# Reading a nanobody interface on a YlbF family regulator

The starting design is a nanobody whose three binding loops (CDRs) and framework rest against the helices of a YlbF family regulator from the Terrabacteria group, possibly just one domain of it. All structures and binding effects here come from computer prediction, not laboratory tests.

Target: MNNIKVKIDELIDLISKQSEITRFNEIVKAMEQNELINDKITQLRKYQQKMVIYEAKGNQVPEEAQKHYDELYNELLEIPLYNEYMLLLEEINNLYQDIINIIEQELNKDINREVFGMDES

Starting design: QVQLQESGGGLVQAGGSLRLSCAASGTIFIILPMGWYRQAPGKEREFVATIDLLGITDYADSVKGRFTISRDNAKNTVYLQMNSLKPEDTAVYYCAVELVGSGGKLYWGQGTQVTVSS

The two are predicted to dock like this:
Amino acid sequence: MNNIKVKIDELIDLISKQSEITRFNEIVKAMEQNELINDKITQLRKYQQKMVIYEAKGNQVPEEAQKHYDELYNELLEIPLYNEYMLLLEEINNLYQDIINIIEQELNKDINREVFGMDES
Amino acid sequence: QVQLQESGGGLVQAGGSLRLSCAASGTIFIILPMGWYRQAPGKEREFVATIDLLGITDYADSVKGRFTISRDNAKNTVYLQMNSLKPEDTAVYYCAVELVGSGGKLYWGQGTQVTVSS
């Protein structure tokens, strides 16, 4: 277990040093100082809160609230800094998913297929 | 799939404090907003507090100055520090999160009961 954990820690360290991660940290700092983006995010969350309340009651979300949410979201995506922030988030999320999928596929290939087939009693 | 585990609810006297936690686990996803909603018996579910990945917070007027939301991104955990609790704060408190790439969809916890006695 300790030797496996050491290798996992080494892999995590390598992943954390990928350029996507360092660039993401730079973008986050710029985003935190952008009042326009922060105001739009706050407005977006207010409309999301309204939609949640209607959905929780089993009611249909008011068309105007959904429209305002979509408009604000699209306005945010048109801002280059926010667009890059969201693209980096998705790229990082995909990288993590790919690594997890590779590990699962290799483990399932050797271990889970044999054990599952034999352990039905 | 993301799984949300709330904890920290319970029974407390008016004027007391509680700290709620909600940990997100499962496959790795980046979480944009994390927040708390509450629902008392016979009432509508209402917004309590939210905190964005960038640290932007918002609070319902009824809890401003008494509740503080925070998040630990390394643990994918959101916290709600509830001080100066009132009987009106009695409710089931629900954690809600939006994942990157979900198109605005919220994922919900099962809720934790907070009961404030006078």
């Amino acid at each position: 277990m300790n030797n496996i954990k050491v290798k996992i820690d080494e892999l995590i360290d390598l992943i954390s040093k990928q350029s996507e991660i360092t660039r993401f940290n730079e973008i986050v700092k710029a985003m935190e100082q952008n009042e326009l983006i922060n105001d739009k995010i706050t407005q977006l969350r207010k409309y999301q809160q309204k939609m949640v309340i209607y959905e929780a009651k089993g009611n249909q979300v008011p068309e105007e609230a959904q429209k305002h949410y979509d408009e604000l979201y699209n306005e945010l995506l048109e801002i280059p800094l926010y667009n890059e922030y969201m693209l980096l988030l998705e790229e990082i999320n995909n990288l993590y998913q790919d690594i997890i999928n590779i590990i699962e596929q290799e483990l399932n290939k050797d271990i889970n297929r044999e054990v599952f087939g034999m352990d039905e009693s | 799939q993301v799984q949300l585990q709330e904890s920290g609810g319970g029974l407390v006297q008016a004027g007391g404090s509680l700290r709620l936690s909600c940990a997100a686990s499962g496959t790795i996803f980046i979480i944009l907003p994390m927040g708390w909603y509450r629902q008392a018996p016979g009432k509508e579910r209402e917004f309590v507090a939210t905190i964005d990945l960038l640290g932007i917070t918002d609070y319902a007027d009824s809890v401003k100055g008494r509740f503080t939301i925070s998040r630990d991104n390394a643990k994918n955990t959101v916290y709600l520090q509830m001080n100066s609790l009132k009987p009106e704060d009695t409710a089931v408190y629900y954690c809600a999160v939006e994942l990157v790439g979900s198109g605005g969809k919220l994922y919900w916890g099962q809720g934790t009961q907070v009961t404030v006695s006078s």

Numbering runs sequentially along each chain, without an antibody scheme. Residues belong to the binder unless marked as the target's.

In CDR1, I28 and I30 cover target L89, I92, N93, Y96 and I100. In CDR2, L53, L54 and I56 meet target L89, M31, Y85, N38 and I41. CDR3's E98 forms a salt bridge with target R45 and a hydrogen bond with target Q48, while the framework leans on the helix around target V52. This design is the current lead until another beats it.

## 1. Positions 50 and 52

Would the nanobody bind better or worse after T50->S/D52->Y?

Result: Worse, the prediction says. Y52 packs against target I41, which D52 only grazed, but S50 has no steady partner and P33 loses target R45. Removing an acid near that arginine may contribute.

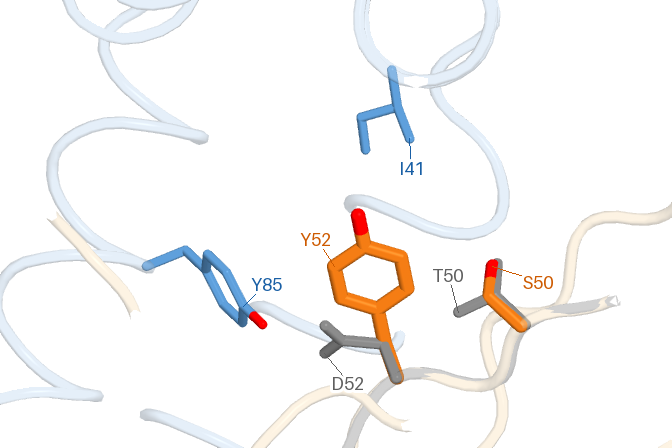
D52->Y/T50->S near target I41 and Y85, with the old binder laid onto the new pose, old side chains gray, new ones orange and target residues blue. The close-ups each come from a single predicted structure, whose polar contacts are dashed; the text counts only contacts that most of the models share.

## 2. Positions 29 and 54

Any binding benefit from F29->G/L54->F?

Result: None. It's a predicted liability. Glycine gives up a faint touch on target N93 and Q97. F54 gains target V28 and E32 but leaves target Y85, and I56 loses target N38. Either swap could be responsible.

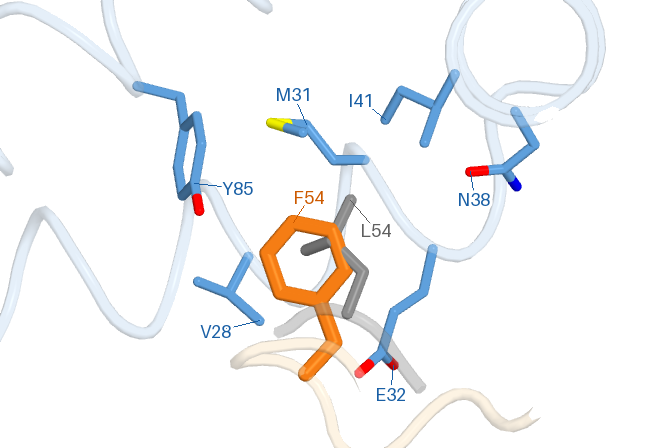
L54->F among target V28, M31, E32 and Y85.

## 3. Positions 33 and 105

Is binding better after P33->Q/K105->L, or not?

Result: Better, yes, as modelled. Q33 keeps proline's packing on target R45 and adds a hydrogen bond to target Q48. Position 105 has no steady contact either way, so the new bond is the likelier, though unproven, cause. Both swaps enter the current lead.

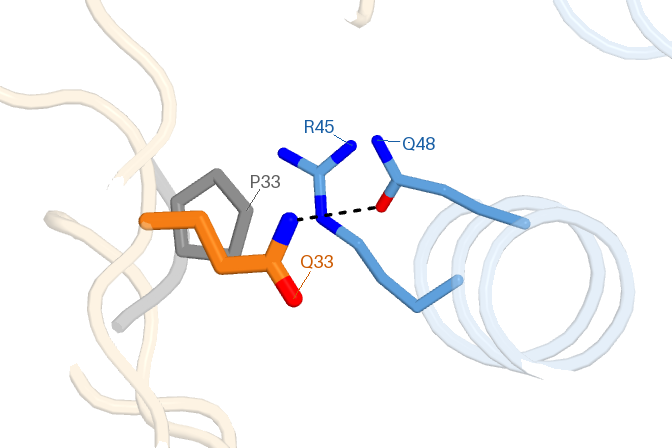
P33->Q beside target R45 and Q48.

## 4. Position 54

Is L54->F alone likely to hurt the interaction?

Result: Yes, it likely hurts the predicted binding. The ring keeps leucine's partners, target V28, M31 and Y85, and adds target E32. However, I56 loses target N38 and I41, and L32 loses target M86. The extra bulk seems to unseat other contacts.

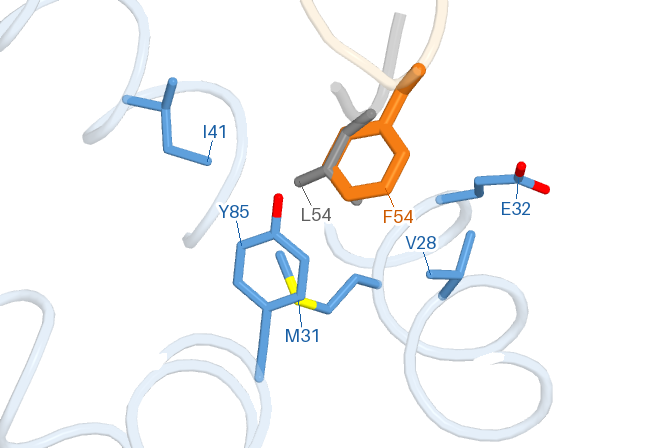
L54->F against target V28, M31, E32 and Y85.

## 5. Positions 31, 52, 54 and 56

How does I31->V/D52->T/L54->A/I56->G change binding?

Result: It erodes predicted binding severely. A54 only skims the target, and G56 lets go of target N38 and I41. T52 merely brushes target R45, and position 31 remains without a partner. Stripping two hydrophobic side chains from CDR2 probably explains much of the loss.

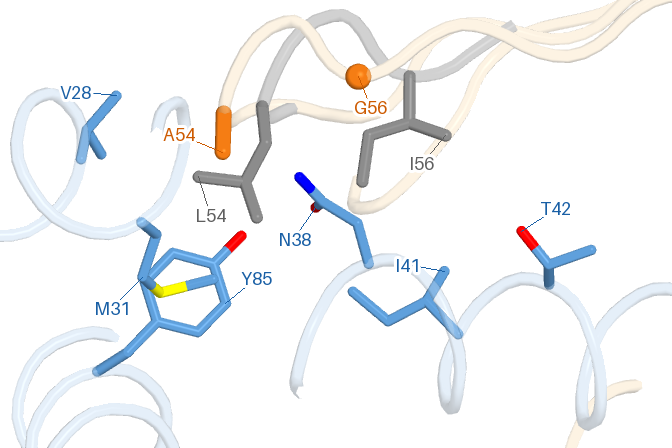
L54->A/I56->G facing target V28, M31, N38, I41 and Y85.

## 6. Positions 33 and 53

Would binding be better or worse after Q33->H/L53->I?

Result: Worse, apparently, in the model. Histidine preserves glutamine's contacts, but I53 moves from target L89 to Y85, and L32 loses target M86. Isoleucine branches closer to the backbone than leucine and may fit less well, though this pair cannot settle that.

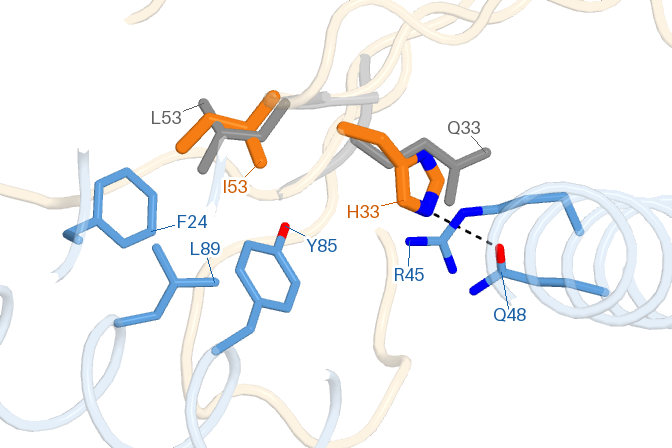
Q33->H/L53->I with target R45, Q48, Y85 and L89.

## 7. Positions 30, 31, 52 and 56

Any benefit from I30->L/I31->V/D52->E/I56->L?

Result: Yes, a predicted benefit. One carbon longer than aspartate, E52 packs on target I41 and forms a salt bridge with target R45, a plausible source of the gain. L56 keeps isoleucine's partners, V31 has none, and L30 loses target L89 and Y96. All four swaps join the current lead.

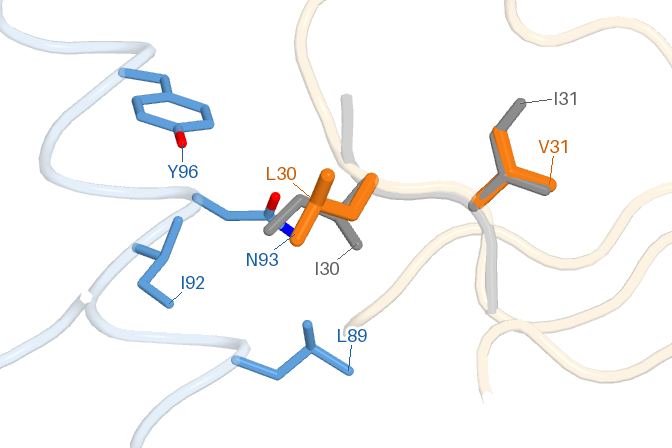
I30->L/I31->V near target L89, I92, N93 and Y96.

## 8. Positions 28 and 32

Is binding better after I28->S/L32->Y, or not?

Result: Not. It's predicted to be far worse. S28 hydrogen-bonds to target Q97 but abandons target Y96 and I100. Y32 trades target M86 for Y85 and a hydrogen bond to target Y82. The new polar bonds apparently cannot repay the lost hydrophobic packing.

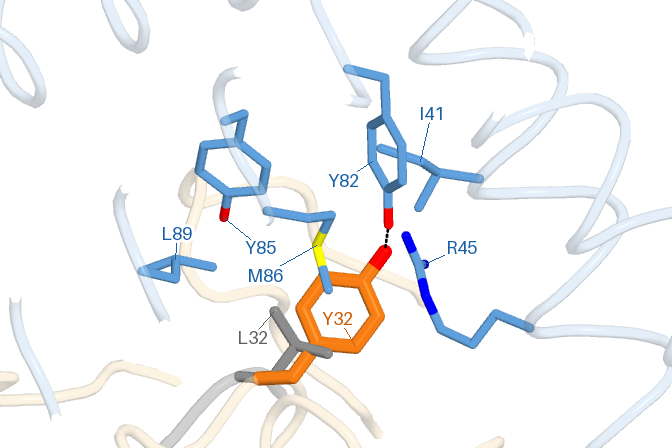
L32->Y among target Y82, Y85, M86 and L89.

## 9. Positions 52, 56, 57 and 102

Is E52->T/L56->E/T57->I/S102->N likely to hurt the interaction?

Result: Yes, the predicted harm is large. The salt bridge to target R45 passes from position 52 to 56, but both positions stop packing on target I41, and Q33 loses the arginine. Positions 57 and 102 make no steady contact. Charge pairing alone seems insufficient here.

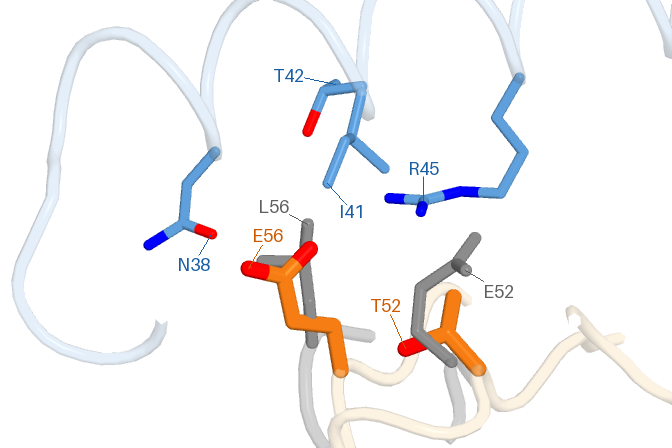
L56->E/E52->T around target N38, I41 and R45.

## 10. Positions 98 and 106

How does E98->S/L106->H change binding?

Result: It weakens computed binding. S98 still hydrogen-bonds to target Q48 but cannot form a salt bridge with target R45. H106 leaves hydrophobic target V52 for Q48 and E55, hydrogen-bonding to the latter. Either loss might outweigh those gains.

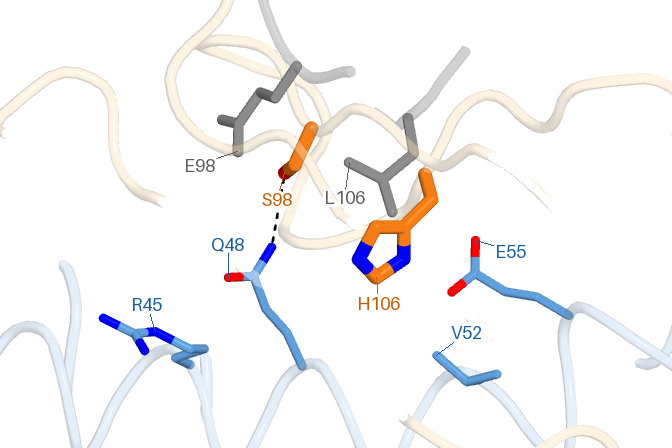
L106->H/E98->S with target R45, Q48, V52 and E55.

## 11. Position 30

Would the nanobody bind better or worse after L30->I?

Result: Better, by prediction. Restoring isoleucine recovers target L89 while keeping target I92 and N93, including the backbone hydrogen bond to N93. This lone swap suggests that design 7 improved despite its leucine here. I30 goes into the current lead.

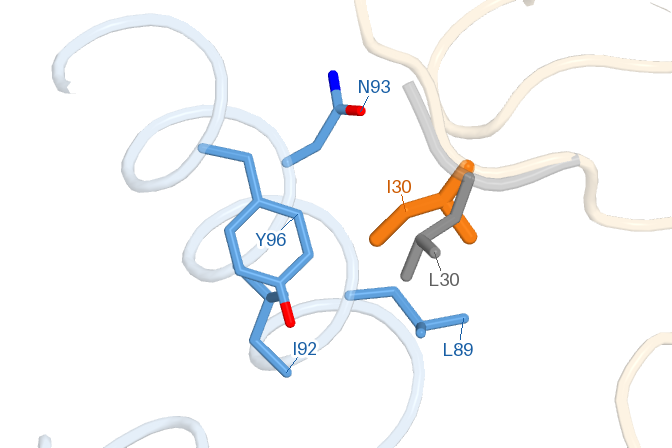
L30->I against target L89, I92, N93 and Y96.

## 12. Positions 33 and 100

Any binding benefit from Q33->P/V100->W?

Result: None. It's a major liability in the model. Proline forfeits the hydrogen bond to target Q48. W100 meets the same target L89 and E90 as valine, while I28, L32 and L53 each lose a partner, perhaps through crowding by the large ring.

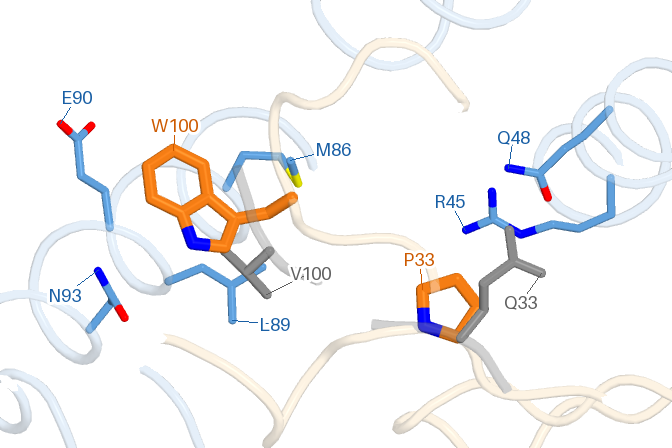
V100->W/Q33->P near target R45, Q48, L89 and E90.

## 13. Position 56

Is binding better after L56->F, or not?

Result: Not. It's expected to be worse. F56 keeps target N38 and I41 and reaches target E32, but L54 loses that same glutamate, and I30 loses its backbone bond to target N93. As at position 54, a ring appears to disturb the wider fit.

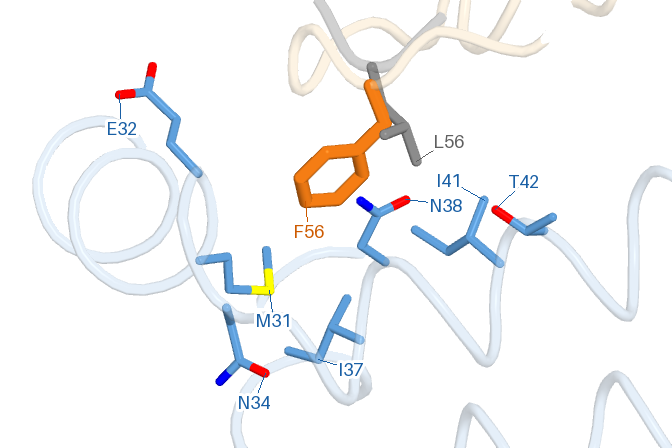
L56->F beside target E32, N38 and I41.

## 14. Positions 52 and 53

Is E52->T/L53->I likely to hurt the interaction?

Result: Yes, badly, according to the prediction. T52 touches target R45 but gives up the salt bridge and target I41. I53 only grazes target L89, where leucine packed. As in design 6, L32 loses target M86. Both swaps may contribute.

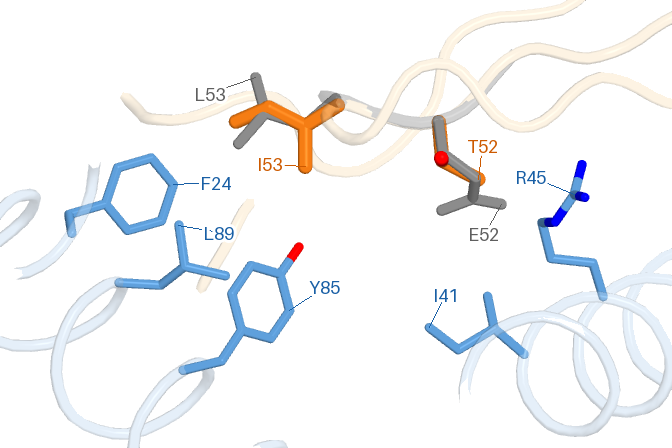
L53->I/E52->T with target I41, R45, Y85 and L89.

## 15. Positions 32 and 52

How does L32->Y/E52->R change binding?

Result: It sharply erodes predicted binding. The model finds no reliable placement for this design, so its contacts cannot be read. In the current lead, L32 rests on target M86 and E52 pairs with target R45, which an arginine would plausibly repel.

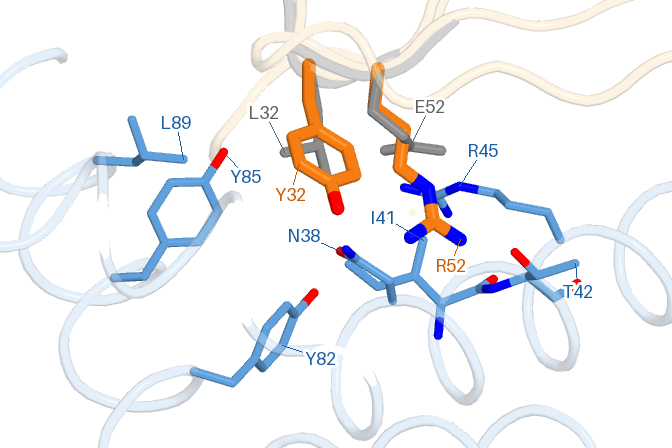
L32->Y/E52->R laid onto the earlier design's pose, near target I41, R45, Y82 and Y85.

## 16. Positions 31, 34, 52 and 53

Would binding be better or worse after V31->A/M34->E/E52->I/L53->V?

Result: Far worse, the model suggests. I52 packs on target I41 and R45 without a salt bridge, and V53 leaves target L89 for V28 and Y85. A31 makes only a faint contact and E34 no steady one, though a charge at this normally buried position could strain the fold. The whole binder shifts, pulling I28 off target Y96 and I100.

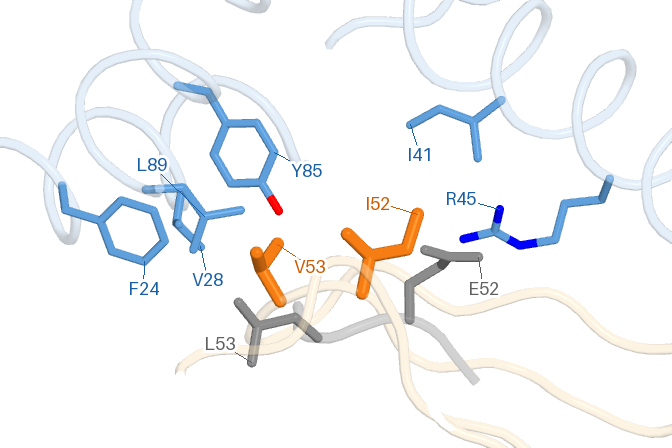
L53->V/E52->I among target V28, I41, R45, Y85 and L89.

## 17. Positions 28, 54, 98 and 104

Any benefit from I28->W/L54->S/E98->D/G104->H?

Result: None. Predicted binding falls. H104 gains target M51, Q66 and Y69, and W28 gains a backbone bond to target Q97 but loses target Y96. S54 scarcely reaches leucine's partners. D98 keeps the salt bridge, yet both it and Q33 lose their hydrogen bonds to target Q48. No single swap can be blamed.

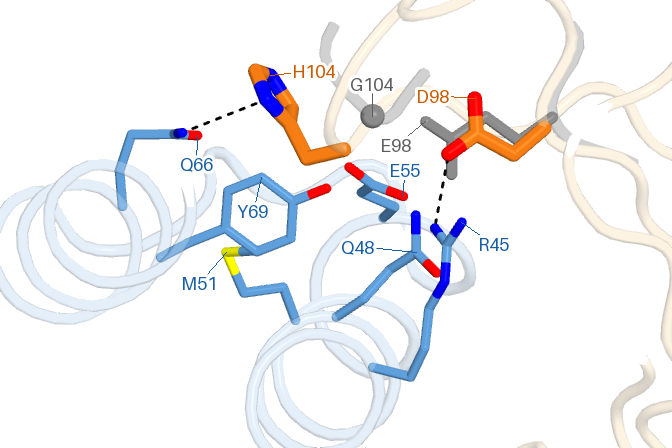
G104->H/E98->D with target R45, Q48, M51, Q66 and Y69.

## What this target wants

Design 11 is the best overall, with a confidently modelled interface and far better predicted binding than the start. It carries I31->V/P33->Q/D52->E/I56->L/K105->L.

Final design: QVQLQESGGGLVQAGGSLRLSCAASGTIFIVLQMGWYRQAPGKEREFVATIELLGLTDYADSVKGRFTISRDNAKNTVYLQMNSLKPEDTAVYYCAVELVGSGGLLYWGQGTQVTVSS

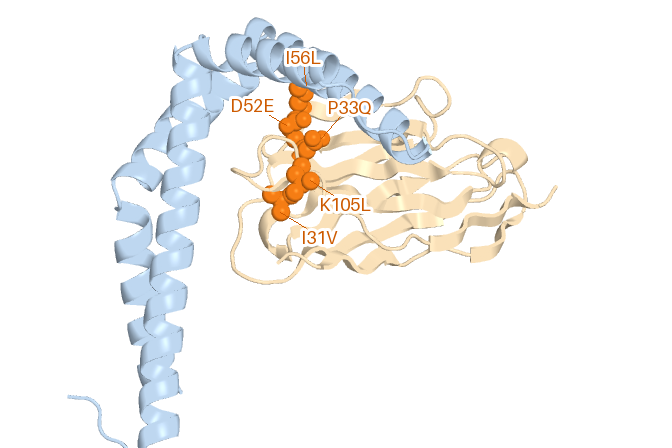
The whole final complex, with the target pale blue, the binder pale orange and side chains that differ from the start as orange spheres.

The predictions favor medium-sized aliphatic side chains on the helices: I28 on target Y96 and I100, I30 on target L89 and I92, L32 on target M86, L53 and V100 on target L89, L54 on target M31 and Y85, and L56 on target N38 and I41.

Around target R45 and Q48, they favor long polar side chains, with E52 and E98 forming salt bridges to the arginine and Q33 and E98 hydrogen-bonding to the glutamine. The best design also keeps Y37, L106 and W108 on target V52, and salt bridges from E44 and D58 to target K57 and K46.

Single swaps argue against phenylalanine at 54 or 56 and leucine at 30. Combined swaps warn, less directly, against shrinking 28, 54 or 56, replacing L53, putting large rings at 32 or 100, and removing the acid at 52 or 98.